# Editing a nanobody against the ribonuclease VapC

The target is bacterial ribonuclease VapC: MRKQGRSLPDTNAIVRYLVSDDPALHAKAKDFFDEVKRGDIKAVILESVVAECIYVLTKIYKVPRDKAAESLTNLLHYRGIANDDRQELIRALSLFSERGIDIVDCILYAKATAVAGDRLFTFDGDLQKLLKRAKSTEQVN

The starting binder is a nanobody: EVQLVESGGGLVQAGGSLRLSCVASGITFGSNGMAWYRQPPGNERDWVATIFGDATSYADSVKGRFTVSRDNAKNTLYLQMNSLEPEDTATYYCWDAGNEIWGQGTLVTVSS

Co-folded model of the target and the binder:
């Protein structure tokens, strides 16, 4: 049985899909992501692309943080999303929505807390506080 | 061809209100993201407000005074401007993220 190849949409494809709901304006992007949504195409959205999408939506287009995070989280739930790190990215987007922490730091935190024994090396006091609280919660279980 | 046409600008006394409109022609107004910008005389174009889906965001200088909304059935974006100050004097531009196009602008002058 042949393995199905995976598509790697870039930031521009994702942003155009998210900022327009008019099929005539962005028909190719809509067609592609509709296929991903149904699971007809497998896609991987790289973490660097997730971070860039957040930057464009919030800093360029001035979309509220929670709505930018919600839009990408919904996309990451599409059936055809084949990211190995899908859950880490979803957790990072949830943290980004809740806090005033930049998306790269949210991704670092989510990945550092996904595997017991992994450590985040940081000088950021806010991330250090988050890591301490996360380890206290893990110890209660 | 897609065009955005702003209207509703004019001269208003400080403390007054204006409602700006931006009408799209040449397409159905279906973009998920639209925004208002303004360019004060002799200055750069500044962001004012964004609407994305049902969510809105505002520059700190206009929070609580300005409200962005849209009516997709009329292909119209609105900016309700209350408690206007002389610092709000600018040409106001509508921007559509989906087509990446600007309107021609409408001048708002707030007198003291």
């Amino acid at each position: 049985m042949r393995k199905q190849g995976r598509s790697l949409p870039d930031t521009n494809a994702i942003v155009r899909y998210l900022v327009s709901d008019d099929p005539a304006l962005h028909a190719k992007a809509k067609d592609f992501f509709d296929e991903v949504k149904r699971g007809d195409i497998k896609a991987v959205i790289l973490e660097s692309v997730v971070a860039e999408c957040i930057y464009v939506l919030t800093k360029i287009y001035k979309v509220p943080r929670d709505k930018a995070a919600e839009s990408l989280t919904n996309l990451l739930h599409y059936r055809g999303i084949a990211n190995d790190d899908r859950q880490e990215l979803i957790r990072a987007l949830s943290l980004f929505s809740e806090r005033g922490i930049d998306i790269v730091d949210c991704i670092l935190y989510a990945k550092a807390t996904a595997v017991a024994g992994d450590r985040l090396f940081t000088f950021d006091g806010d991330l250090q506080k988050l890591l301490k609280r996360a380890k206290s919660t893990e110890q209660v279980n | 061809e897609v065009q955005l046409v702003e209207s509703g600008g004019g001269l208003v006394q400080a403390g007054g209100s204006l409602r700006l409109s931006c009408v799209a022609s040449g397409i159905t107004f279906g973009s998920n993201g639209m925004a208002w910008y303004r360019q004060p005389p002799g200055n750069e174009r500044d962001w004012v407000a964004t609407i994305f889906g049902d969510a809105t965001s505002y520059a700190d200088s206009v929070k609580g005074r300005f409200t962005v909304s849209r009516d997709n059935a009329k292909n119209t974006l609105y900016l309700q401007m209350n408690s206007l100050e002389p610092e709000d004097t600018a040409t106001y531009y509508c921007w559509d993220a989906g087509n990446e196009i600007w309107g021609q602008g409408t001048l708002v002058t707030v007198s003291s």

The site on the target combines helical residues (R16, L18, V19, P23, L25, I60, Y61, K67, S71) with two loop stretches, S20 to D22 and K62 to P64. Numbering runs sequentially along each chain and follows no antibody scheme.

Every structure and outcome here is a computed prediction, not a lab measurement. Each variant is compared with the baseline, the best design so far. Initially that is the starting nanobody, which the model cannot place confidently on the target.

## G to L at position 98

Is this CDR3 edit predicted to be beneficial, detrimental or neutral? Detrimental. Leucine adds a hydrophobic side chain, but neither design docks convincingly, so no contacts explain the drop.

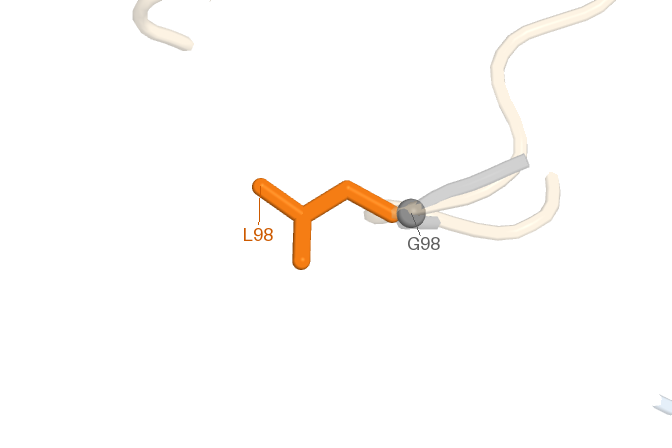
G to L at position 98, with the old binder overlaid on the new pose and no target residue near enough to draw; close-ups show old side chains gray, new ones orange and target residues blue. In every panel, a dashed line is a polar contact in that particular model; the description keeps to bonds found in a majority of the models.

## N to T at position 32, W to Y at position 95

Is this variant, edited in CDR1 and CDR3, expected to bind less well than the baseline? Yes, less well. Its placement remains uncertain, leaving no interface to interpret.

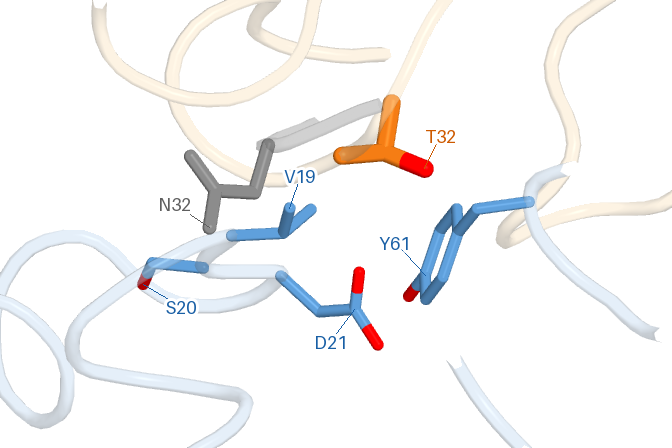
N to T at position 32, the old binder overlaid on the new pose, with target V19, S20, D21 and Y61.

## G to F at position 30, S to D at position 57

Would an aromatic ring in CDR1 and an acid in CDR2 change predicted binding? Yes, they weaken it. Again there is no reliable pose to say why.

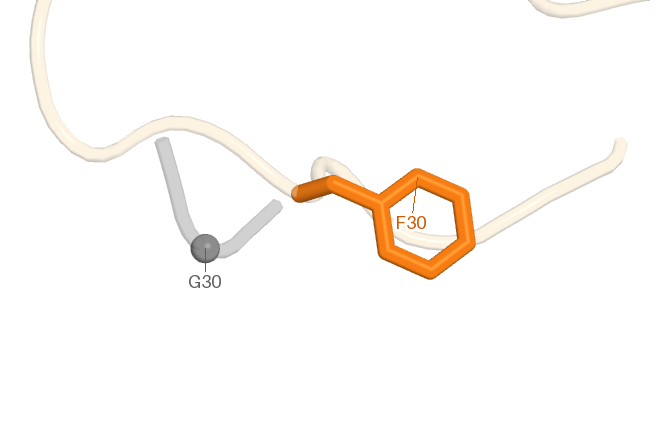
G to F at position 30, the old binder overlaid on the new pose, with no target residue in range.

## G to V at position 33, G to L at position 98

Does the model find this pair helpful, harmful or neutral? Very helpful, and it becomes the baseline. The binder now has a defined pose. In CDR1, V33 forms a backbone-to-backbone hydrogen bond with target V19 and nestles against V19, Y61 and V63. Binder L98 meets target R16, V19, L25 and H26.

Since L98 alone did not help, valine makes the difference here, though it is never tested without leucine. Its branched side chain probably both fits the hydrophobic patch and steadies the backbone.

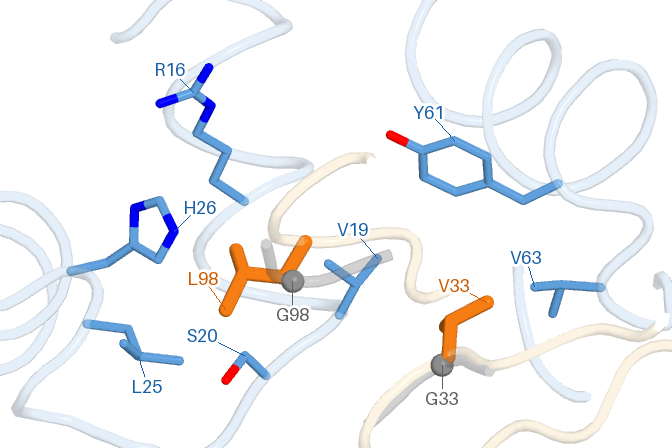
G to V at position 33 and G to L at position 98, with target R16, V19, S20, L25, H26, Y61 and V63.

## V to S at position 33

Is serine predicted to bind less well than valine? Yes, far less well. The binder no longer settles on the target. Serine has the same backbone groups, so the likely loss is valine's hydrophobic fit against target V19, Y61 and V63.

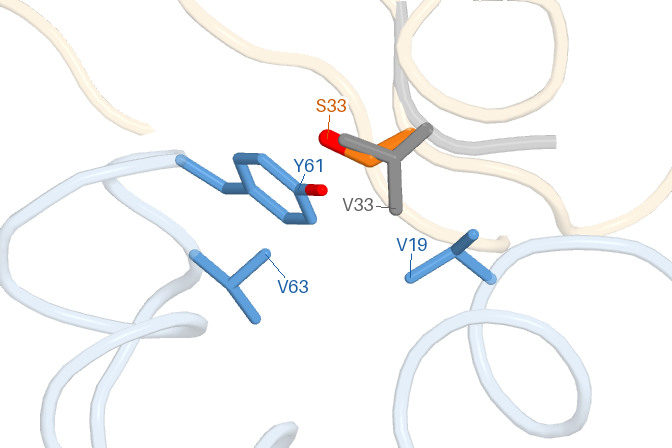
V to S at position 33, overlaid on the earlier pose, with target V19, Y61 and V63.

## L to K at position 98

Would lysine here alter the expected binding? Yes, it is weaker. Binder K98 keeps target L25 and H26, reaches S20 and makes a hydrogen bond to R16 involving the backbone, but loses V19. Hydrophobic packing seems worth more than that bond, and a positive charge may sit poorly beside arginine.

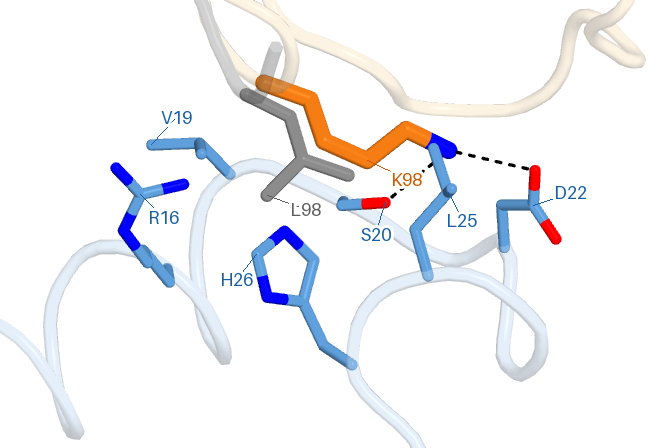
L to K at position 98, with target R16, V19, S20, D22, L25 and H26.

## V to M at position 33, A to Y at position 55

Are these larger side chains a predicted gain, a loss or neither? A large loss. No dependable pose remains. Methionine may overfill valine's spot, or tyrosine may crowd target P64 and K67, where CDR2's small A55 rests. The pair cannot tell us which.

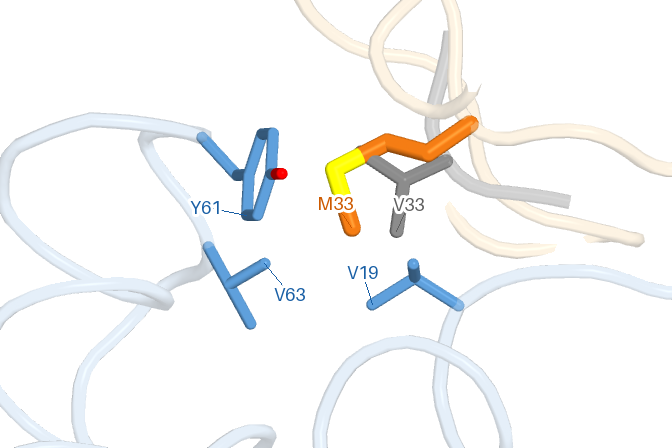
V to M at position 33, with target V19, Y61 and V63.

## A to Y at position 55, S to W at position 57

Do two more aromatics in CDR2 lower the modelled affinity? Yes, sharply. Docking again becomes uncertain. In the baseline, binder S57 hydrogen-bonds to the backbone of target K62 and lies against P64, a close approach that bulky rings may prevent. Y55 appears in both this variant and the previous one, but is never tested alone.

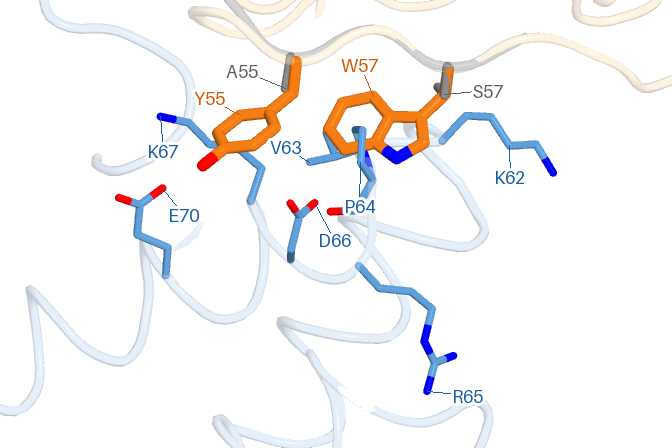
A to Y at position 55 and S to W at position 57, overlaid on the earlier pose, with target K62 through K67 and E70.

## F to L at position 52

Would this CDR2 edit make any difference to predicted binding? Yes, it becomes much weaker. Binder F52 spans target L18, V63 and K67, while leucine reaches only the latter two. Binder N32 picks up target S20, without making up the loss. The ring's reach apparently matters beyond simply being hydrophobic.

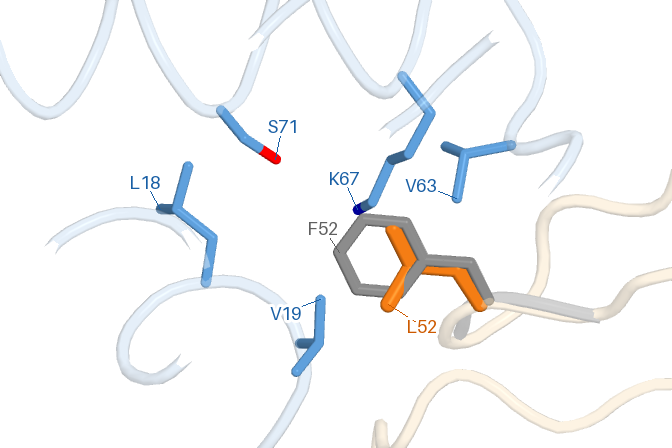
F to L at position 52, with target L18, V19, V63, K67 and S71.

## T to S at position 28, L to M at position 98

Should we expect these conservative edits to help, hurt or do neither? Neither, so the baseline stays. In CDR1, S28 only grazes target D22, where threonine made a backbone hydrogen bond. Binder M98 keeps target L25 and H26 but trades R16 and V19 for S20 and D22. Binder V33 also loses its backbone bond to target V19. The contacts do not explain why these losses cost so little.

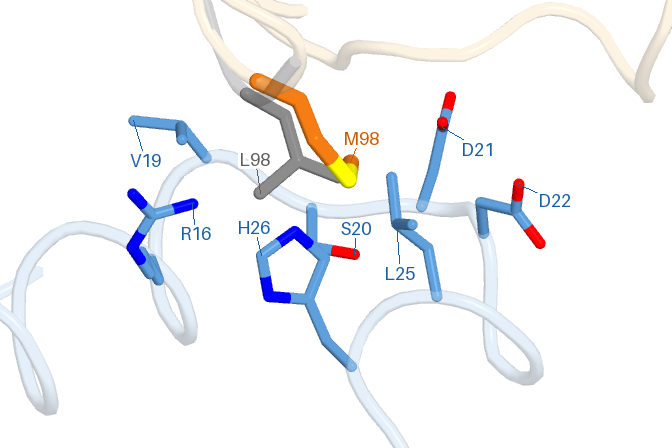
L to M at position 98, with target R16, V19, S20, D21, D22, L25 and H26.

## N to G at position 32, A to P at position 97

Is this variant predicted to bind less well than the baseline? No, it binds better, and both edits carry forward. Binder N32 only brushed target V19, S20 and D21. Now G32 and nearby G30 make backbone hydrogen bonds to target D21, and binder I27 reaches D22. In CDR3, P97 rests on target Y61 as alanine did. Binder L98 gains target V15, while V33 lets go of V63.

Glycine may let CDR1 approach the acidic loop, and proline may stiffen CDR3, but the credit cannot be divided.

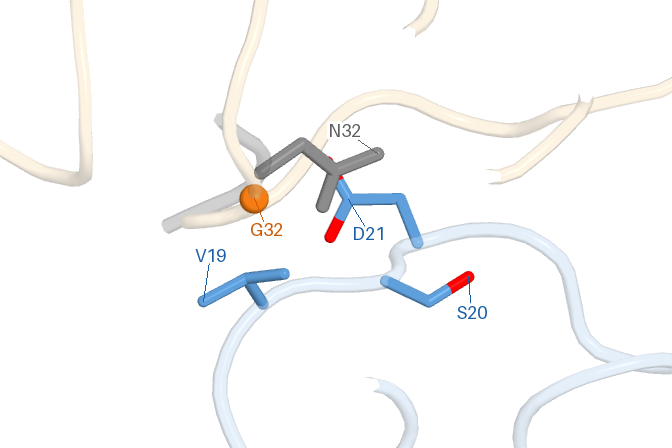
N to G at position 32, with target V19, S20 and D21.

## S to R at position 31, P to V at position 97

Would this pair shift the computed affinity? Yes, downward. Binder R31 keeps serine's backbone hydrogen bond to target D21 but adds no salt bridge. Binder V97 still touches target Y61, while V33 loses it, perhaps through a shift in packing. Either edit could be responsible.

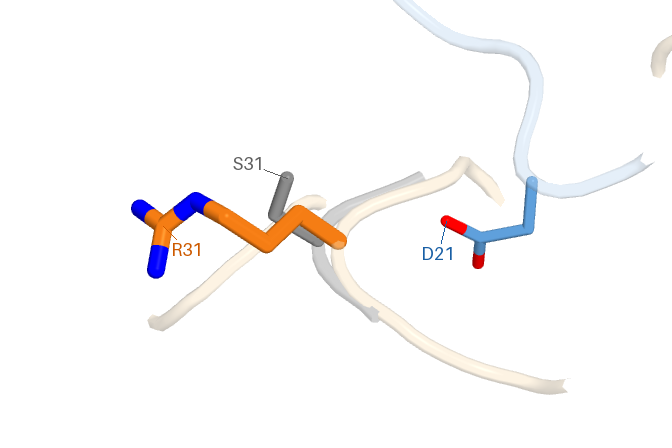
S to R at position 31, with target D21.

## F to W at position 52, A to L at position 55

Is enlarging these CDR2 residues predicted to be beneficial, detrimental or neutral? Detrimental. Binder W52 keeps target L18, V19 and V63, adds target L57 and hydrogen-bonds to L18's backbone, but gives up K67. Binder L55 keeps alanine's partners, P64 and K67. Elsewhere, binder G30 and G32 lose their bonds to target D21, and L98 loses V15. The combined bulk may nudge the binder out of position.

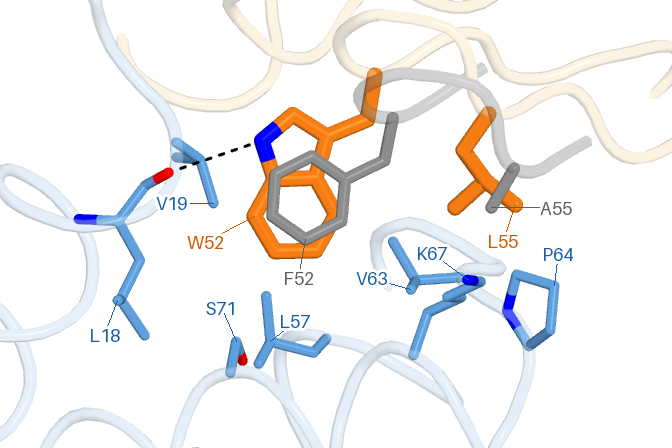
F to W at position 52 and A to L at position 55, with target L18, V19, L57, V63, P64, K67 and S71.

## E to N at position 100

Does removing this CDR3 charge weaken predicted binding? No, it is about the same, and the baseline stands. Neither residue touches the target consistently. Binder G30, G32 and L98 shed the same contacts as in the previous variant, while I27 gains target L25, T28 bonds to D22 and V33 regains V63. These shifts seem to balance.

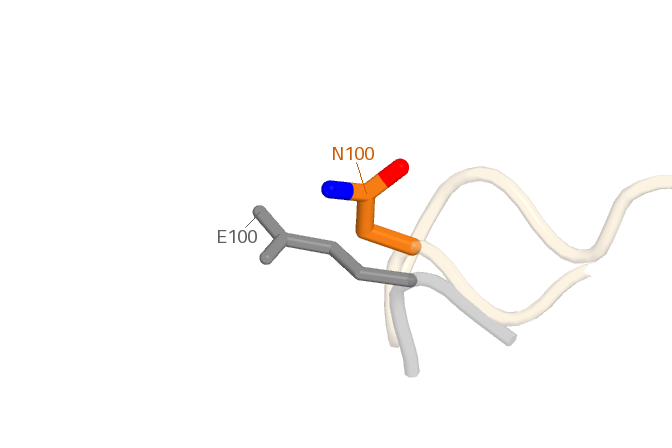
E to N at position 100, with no target residue close enough to show.

## F to S at position 29, S to M at position 57

Would these edits change how strongly the nanobody is expected to bind? Yes, it binds far more weakly. The model can no longer place it reliably. Methionine cannot reproduce the hydroxyl of binder S57 beside target K62. Binder F29 only skims target D21, but may support CDR1 in a way serine cannot. The two effects are inseparable here.

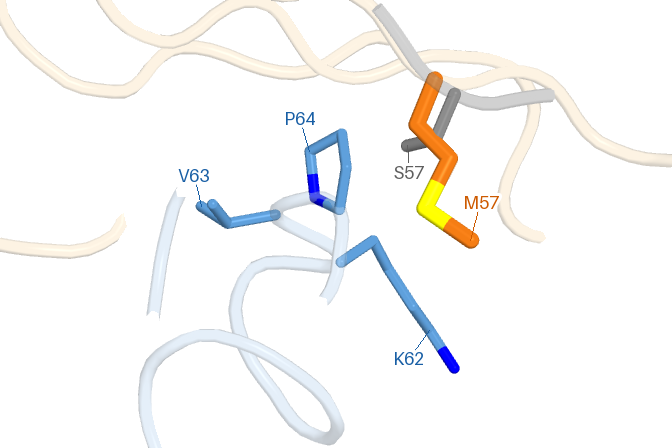
S to M at position 57, with target K62, V63 and P64.

## F to I at position 29

Is isoleucine here a predicted gain, a loss or neither? A gain, and it becomes the baseline. Like phenylalanine, it hardly meets target D21. Binder T50 gains target V63, while G30 and G32 lose their D21 bonds and L98 loses V15. The contacts offer no clear explanation, though a smaller hydrophobic residue may seat CDR1 better.

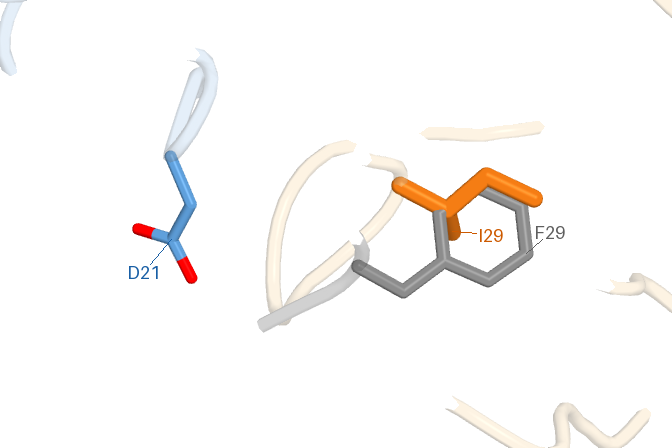
F to I at position 29, with target D21.

## What the predictions favor

The best design overall carries I29, G32, V33, P97 and L98: EVQLVESGGGLVQAGGSLRLSCVASGITIGSGVMAWYRQPPGNERDWVATIFGDATSYADSVKGRFTVSRDNAKNTLYLQMNSLEPEDTATYYCWDPLNEIWGQGTLVTVSS

It has a confidently modelled interface and is predicted to bind far better than the start.

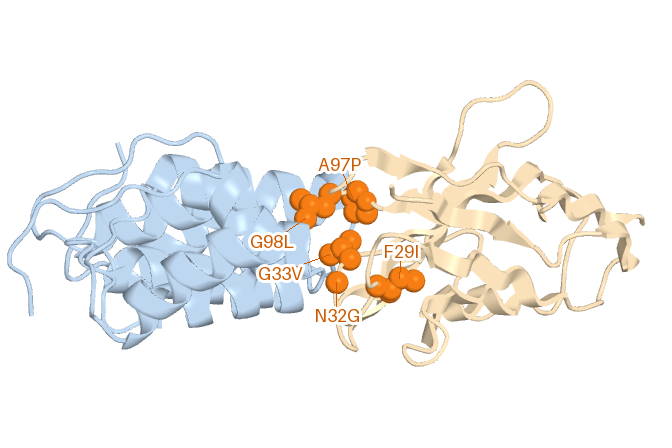
The whole complex, with the target pale blue, the binder pale orange and side chains changed from the start as orange spheres.

The predictions favor hydrophobic side chains of well-matched size around target V19. On the binder, that means valine at 33 against V19 and Y61, phenylalanine at 52 across L18, V19, V63 and K67, and leucine at 98 against R16, V19 and L25. Methionine at 98 is tolerated alongside S28.

Around the target's Y61 to P64 stretch, binder T50 and S57 hydrogen-bond to the backbone, while W47, A55 and P97 provide packing. Small residues at 55 and 57 look safest, though larger ones appear only in paired edits. At the acidic D21 and D22, binder S31 and T28 make backbone hydrogen bonds, and the preferred CDR1 has isoleucine at 29 and glycine at 32.

The models argue against serine at 33, leucine at 52, lysine at 98 and, more tentatively, added bulk in CDR2. An extra hydrogen bond is no guarantee of better predicted binding if the hydrophobic fit suffers.